# Side-chain swaps in a minibinder against pseudouridine synthase

The target is a pseudouridine synthase from Gammaproteobacteria.

Target sequence: MTSDGGNQPAGEKLQKVLARAGLGSRREMEAAIQAGRVRIEGRTAKLGDRARPRDHVELDGRTVQRVHREPPRRVLLYNKPEGEVTTRSDPEGRSTVFERLPRTPGRWIAVGRLDINSQGLLLFTNDGELANALMHPSTGVEREYACRIHGEVTEEMVHRLVDGVELEDGPAHFEVVESGMPVDEPQEGTNAWYHVIVTEGRRREVRRLWESQGVTVSRLIRVRYGPMVMPRDLRRGQLRELDEAGKRELYEHVGLTPPEPVRRPAPQRRRRRGRKRR

Starting binder: MSLLEQYQREYGGLSRMFAFLYRRLEERYASGKQTEAQFARFLGILEERFARKFREAFERYREKVAAQ

Backbone model:
Amino acid sequence: MTSDGGNQPAGEKLQKVLARAGLGSRREMEAAIQAGRVRIEGRTAKLGDRARPRDHVELDGRTVQRVHREPPRRVLLYNKPEGEVTTRSDPEGRSTVFERLPRTPGRWIAVGRLDINSQGLLLFTNDGELANALMHPSTGVEREYACRIHGEVTEEMVHRLVDGVELEDGPAHFEVVESGMPVDEPQEGTNAWYHVIVTEGRRREVRRLWESQGVTVSRLIRVRYGPMVMPRDLRRGQLRELDEAGKRELYEHVGLTPPEPVRRPAPQRRRRRGRKRR
Amino acid sequence: MSLLEQYQREYGGLSRMFAFLYRRLEERYASGKQTEAQFARFLGILEERFARKFREAFERYREKVAAQ
């Protein structure tokens, strides 16, 4: 038996190495490891294994190209129109929210899916830890919706919605219910607008809560996800990349360490005609 | 109904709703269903929103009075 006899770097978790190489989410890579699809230094990997910078790693018999530099962590805000599905690939060929995203290292992950008939704020990130933290129910990240309600809304209904209602998949409630028009929507006759806040993302939860009270949601617009509020100047169908200050706020909201700001090389000075040569 | 009475009715409705929502947030925190951080966030949102609604209700009243 041969001992190394010194300090050696501990390496990185294997699922992180695979995800940084662009092969899938950390969760997907954990599943691949458990399925025996990953090899490290000629042996089948197990969950919990770490890879050093020079270790040879394979997925499904193919060498994993090691990425030595962490790619910049990015976040996009999208004002999703109705009619787009929140999935990478739609078997029915419908337009997806991913079709017009810019290129990025790694993969874009949609945060907090919106139904095809819903519109409003949808976040994207190439950081799987951030995406998971923003979506996980235990984190309790708030989502706010502007809801156009068809039907009479009474104070008693609002009390029931806030106290809690039993849905098919368990109890649910709104943390806040506030009447009020969303910023860019015209007022309509018998329909009224309400803002509501939830701390989870169960399927059609906002719609089902209102439906439990005998009214229907004719329009649903997500206007907030955690600390991110839909910008007034972000029009339907437009994307905007979140700046460093906004990213810091978003990471801190979910208890994650913000990424270091991206350092850009200083622009080279242009030589002026008639001055010293450089 | 006078403009003042309309305003007072709106104010009272806002005040009752705020108290109800605050009580429910406090109860969830006290029962361990929310963390301290969650309670602080939701209370902050509630306070900001209702401060705006109280202010807007007063401004609507002022505008109606000025139009008479």

Every structure and binding outcome here comes from computation, not from experiment.

## M17E and L25V

Both swaps lie in the binder's first helix, where M17 rests against target V158 and L25 only grazes target E175.

Computed binding drops sharply, and the starting design remains the current lead. The model cannot place the mutant reliably, so there are no new contacts to read. A likely cause is that glutamate puts a charge against a nonpolar valine, although L25V may contribute.

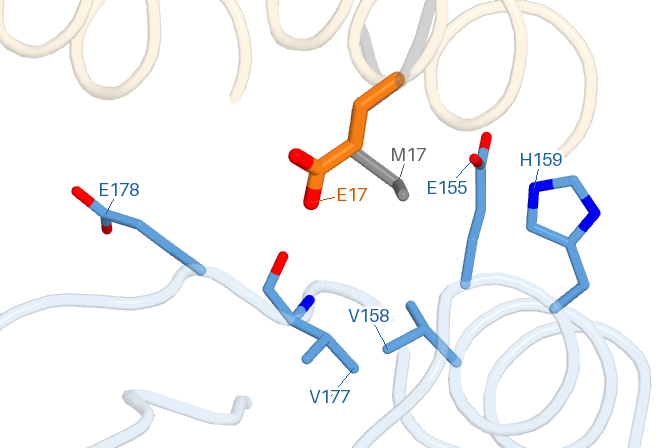
Binder swap M17E, overlaid on the starting pose, with the old side chain in gray, the new one in orange and target residues, including E155, V158 and E178, in blue. Each close-up shows one of several predicted models, with close polar atoms joined by dashes; the text counts only contacts that most of the models share.

## M17S and R52E

Here binder M17, the partner of target V158, becomes a small, polar serine. In the second helix, binder R52, which brushes target E178, becomes glutamate.

This mutant is a poorer predicted binder and is set aside. Its bound position is uncertain. Serine may be too short to cover the valine as methionine does, and the reversed charge at position 52 could repel target E178.

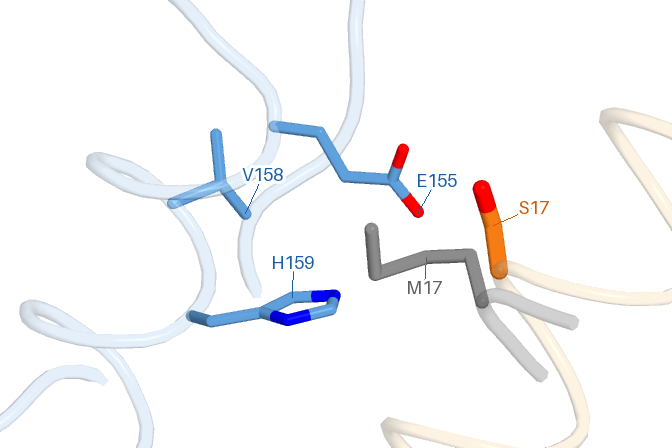
Binder swap M17S beside target E155, V158 and H159.

## M17D and Y29F

Aspartate now replaces binder M17 opposite target V158. Farther along the first helix, Y29, which has no lasting contact with the target, loses its hydroxyl group.

The pair is expected to hurt binding greatly, so neither swap is kept. No dependable complex emerges. Suspicion falls mainly on M17D, since a short, charged side chain is costly to remove from water and offers little nonpolar surface in return, but Y29F is not tested alone.

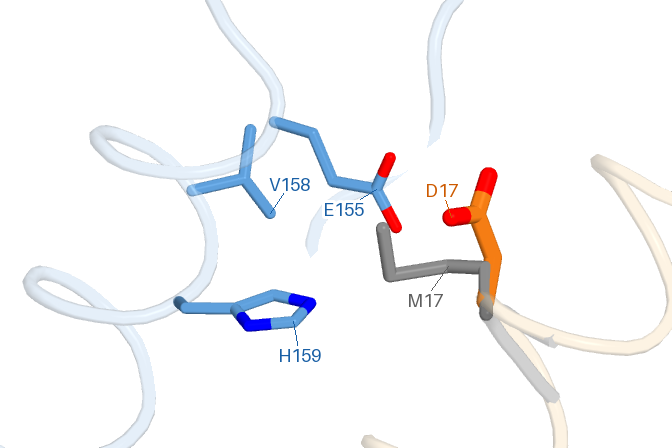
Binder swap M17D, overlaid on the starting pose, near target E155, V158 and H159.

## L25M and F42L

Binder L25, in light contact with target E175, becomes methionine. On the second helix, binder F42, which lies against target E142, E175 and T199, becomes leucine.

Computed binding goes up, and this mutant becomes the current lead. M25 now sits firmly against target E175. L42 keeps target E175 and T199 but gives up E142, while binder I45 gains a contact with target R224. Methionine's longer reach and leucine's smaller bulk may let the helices settle more snugly, though the gain cannot be assigned to either swap. Even a glutamate can support such packing, because the carbons leading to its charged tip are nonpolar.

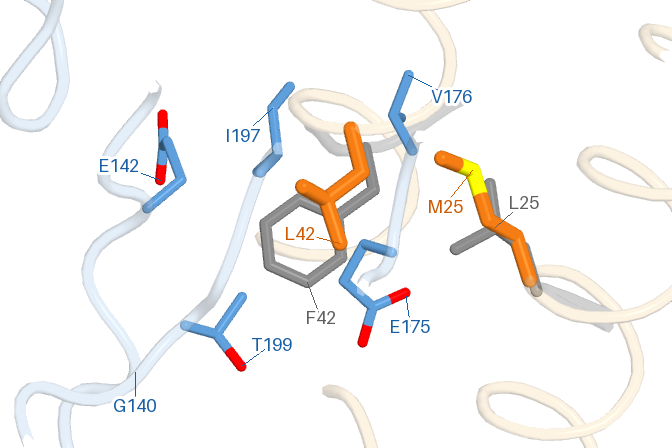
Binder swaps F42L and L25M among target residues including E142, E175, I197 and T199.

## M17K and R52N

Lysine takes the place of binder M17 against target V158. Asparagine replaces binder R52, which in the current lead forms a salt bridge with target E178.

By the model, this mutant is far less likely to bind, and the lead stands. It has no trustworthy placement on the target. Losing the salt bridge may matter, but acidic, basic and small polar replacements for M17 have all now accompanied losses. The simplest inference is that this position needs nonpolar bulk, with the caveat that each mutant carries a second swap.

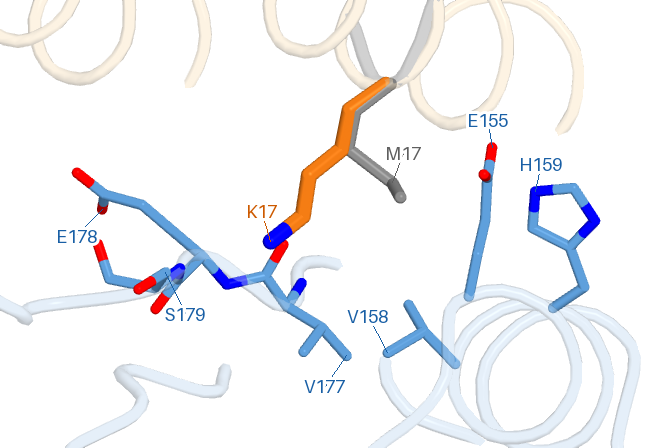
Binder swap M17K, overlaid on the lead's pose, near target E155, V158, H159 and E178.

## R24V

Binder R24, on the first helix, leans on target V162 and D163 and makes a salt bridge with the latter. This single swap shortens it to valine.

Computed binding is essentially unchanged, and the lead keeps its arginine. V24 still touches target V162 but loses D163. Meanwhile, binder R28 gains a hydrogen bond to the backbone of target D163 and drops its salt bridge with target E175. The rearrangement may compensate, or the bridge from R24 may be worth little, as is common when water competes for both charges.

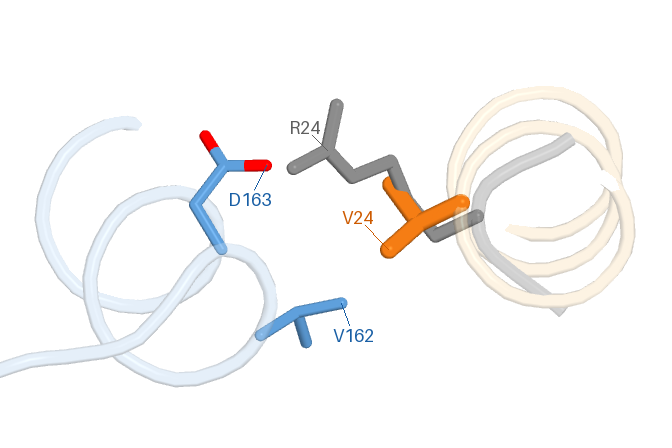
Binder swap R24V next to target V162 and D163.

## R28V and R41N

On the first helix, binder R28 lies against target H173, hydrogen bonds to it and to the backbone of V162, and pairs with E175. On the second, binder R41 forms a salt bridge with target E142 and meets target H253 through both packing and a hydrogen bond. They become valine and asparagine, respectively.

The change is predicted to impair binding severely and is not carried forward. The model finds no convincing bound arrangement. Both replacements are shorter and uncharged, so they probably cannot span these polar networks. Which loss matters more is unresolved.

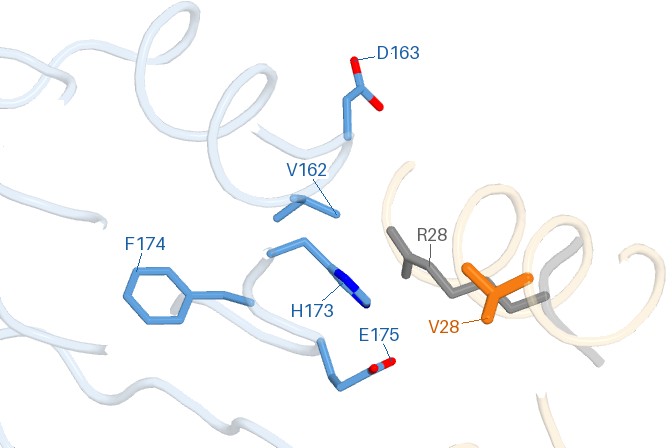
Binder swap R28V with target V162, D163, H173, F174 and E175.

## M25H

Binder M25, which rests on target E175 from the first helix, is exchanged for histidine.

Predicted binding holds about level, so methionine stays in the current lead. H25 preserves the packing and adds a hydrogen bond to the backbone of target E175. That bond may only repay the cost of taking a polar ring out of water, a reminder that an added contact need not be a net gain.

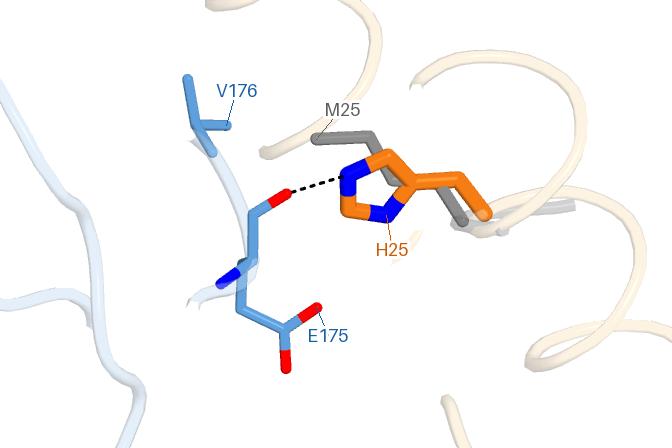
Binder swap M25H alongside target E175 and V176.

## F20H and R28F

Both positions are on the first helix. Binder F20, nestled against target H159 and V162, becomes histidine. Binder R28, with its links to target V162, H173 and E175, becomes phenylalanine.

The result is a much poorer predicted binder, and both swaps are dropped. Its position on the target is too uncertain to reveal contacts. Histidine keeps a ring at position 20 but is more polar, which may suit the valine poorly. Phenylalanine supplies bulk at position 28 without arginine's charge or hydrogen bond donors. Either change could account for the decline.

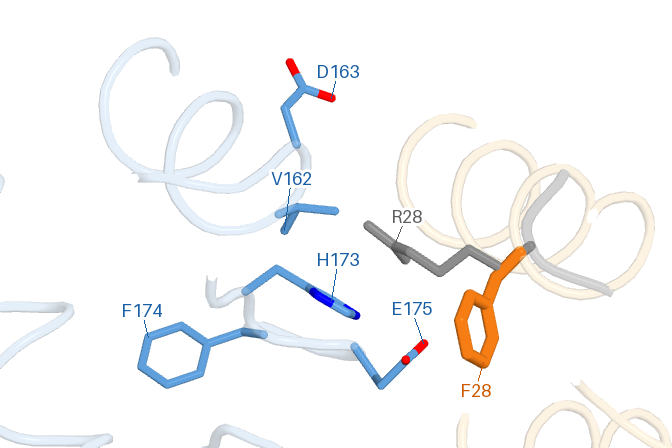
Binder swap R28F, overlaid on the lead's pose, near target V162, H173 and E175.

## A40R

Binder A40 sits in the second helix and makes no persistent contact with the target. It becomes arginine.

This swap is expected to help binding, and the mutant takes over as the current lead. R40 makes no persistent contact either, so the contacts do not explain the gain. Longer-range attraction to this acidic face of the target is one possibility.

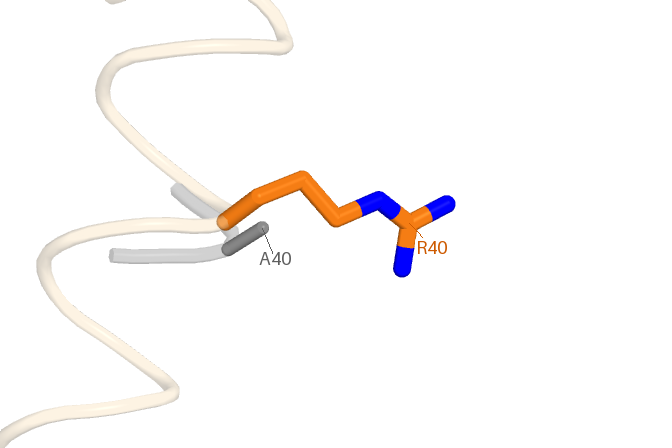
Binder swap A40R, with no target residue close enough to be drawn.

## F50Y and F58Y

Binder F50 and F58, both in the second helix and neither steadily touching the target, each gain a hydroxyl group by becoming tyrosine.

Computed binding goes down, and the lead retains both phenylalanines. Y50 just skims target V177, Y58 stays out of contact, and binder L46 loses its packing against target V176. The hydroxyls may disturb how the binder's helices fit together, shifting an interface residue indirectly.

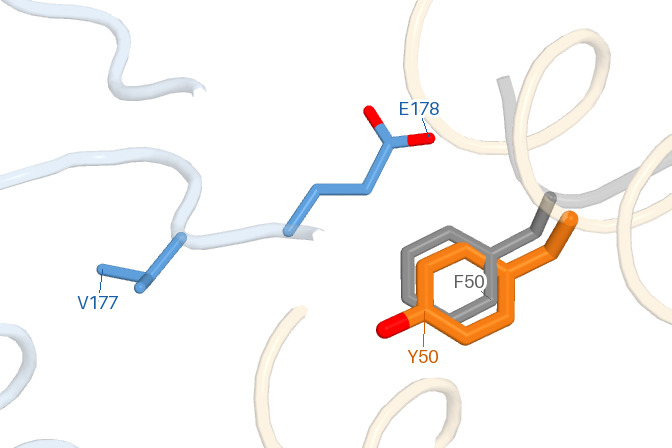
Binder swap F50Y near target V177 and E178.

## Y22R and R23E

These neighbors in the binder's first helix have no regular partner on the target. Y22 becomes arginine, and R23 becomes glutamate.

Together they are predicted to improve binding, and both join the current lead. Neither new side chain engages the target steadily, which leaves the gain without a direct explanation. The altered charge pattern might favor the binder's bound shape, but the two swaps cannot be judged separately.

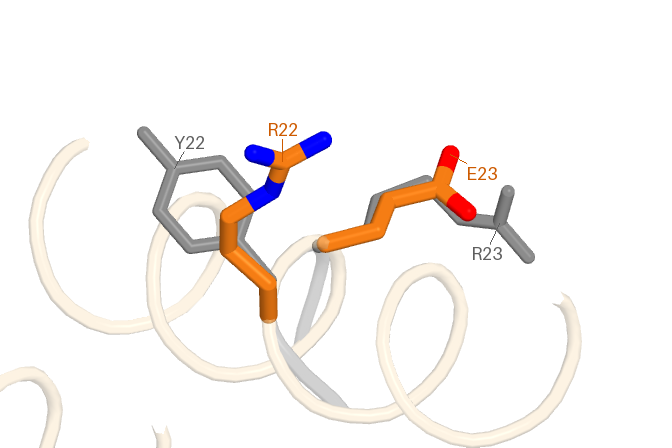
Binder swaps Y22R and R23E, with no target residue near enough to show.

## F20Y and L21K

In the first helix, binder F20 covers target H159 and V162, while L21 fits against target V162 and V176. They become tyrosine and lysine, respectively.

Predicted binding falls steeply, leaving the lead as it is. The model does not settle on a reliable complex. Placing lysine's charge between two valines is a plausible cause. Tyrosine's hydroxyl may add to the penalty, though neither replacement for F20 has been tried alone.

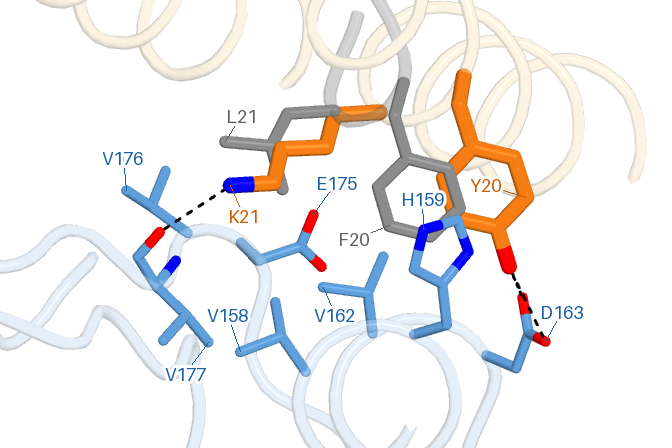
Binder swaps F20Y and L21K facing target residues including H159, V162, D163 and V176.

## L42I and K53R

Both swaps in the second helix preserve chemical class. Binder L42, which contacts target E175 and T199, becomes isoleucine. Binder K53, which lies along target E178, forms a salt bridge with it and hydrogen bonds to the backbone of target S179, becomes arginine.

The model rates this mutant less likely to bind, so it is not adopted. I42 keeps target E175 but trades T199 for E142. R53 retains lysine's interactions and adds a hydrogen bond to target S179, and binder F20 picks up target D163. The added contacts evidently do not secure a gain. Isoleucine branches closer to the backbone and may fit less well than leucine, but a cost from K53R cannot be excluded.

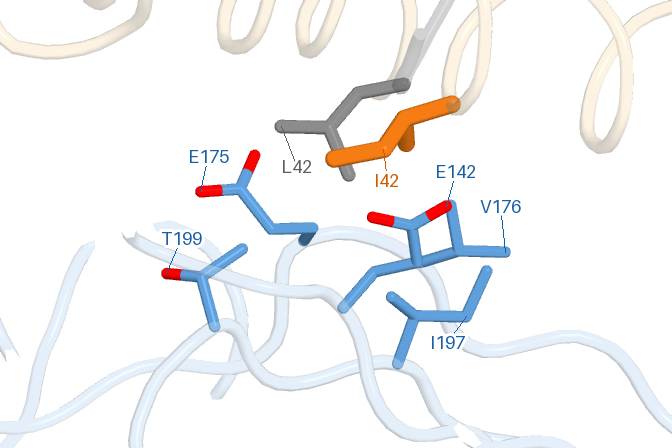
Binder swap L42I with target E142, E175, V176, I197 and T199.

## The design with Y22R, R23E, L25M, A40R and F42L

The best design overall carries these five swaps and is a far better predicted binder than the start, with a confidently modelled interface.

Final sequence: MSLLEQYQREYGGLSRMFAFLRERMEERYASGKQTEAQFRRLLGILEERFARKFREAFERYREKVAAQ

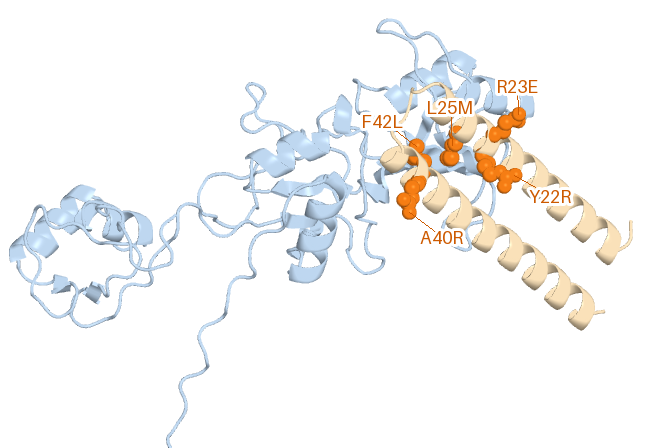
The whole final complex, with the target in pale blue, the binder in pale orange and the side chains that differ from the start as orange spheres.

## What this target wants from a binder

On the first helix, the predictions favor sizeable nonpolar side chains: binder M17 against target V158, F20 against target H159 and V162, and L21 against target V162 and V176. The second helix extends this packing, with binder L42 on target E175 and T199, I45 on target E142, I197 and R224, and L46 on target V176.

Around that patch, they favor long, positively charged side chains. Binder R28 reaches target H173, E175 and the backbone of V162, while binder R41 engages target E142 and H253. Binder R49, R52 and K53 gather around target E178, with R49 also bridging to target E144. There is more freedom at binder position 24, where valine does about as well as arginine, and at 25, where histidine roughly matches methionine. Outside the direct contacts, the model prefers binder R40 and the combination of R22 and E23.

The predictions argue against charged or small polar residues at binder position 17, added polarity at 20 and 21, and uncharged replacements at 28 and 41. They also disfavor, less strongly, F50Y with F58Y and L42I with K53R. All of these cautions come from paired swaps, so they apply most firmly to the combinations tried.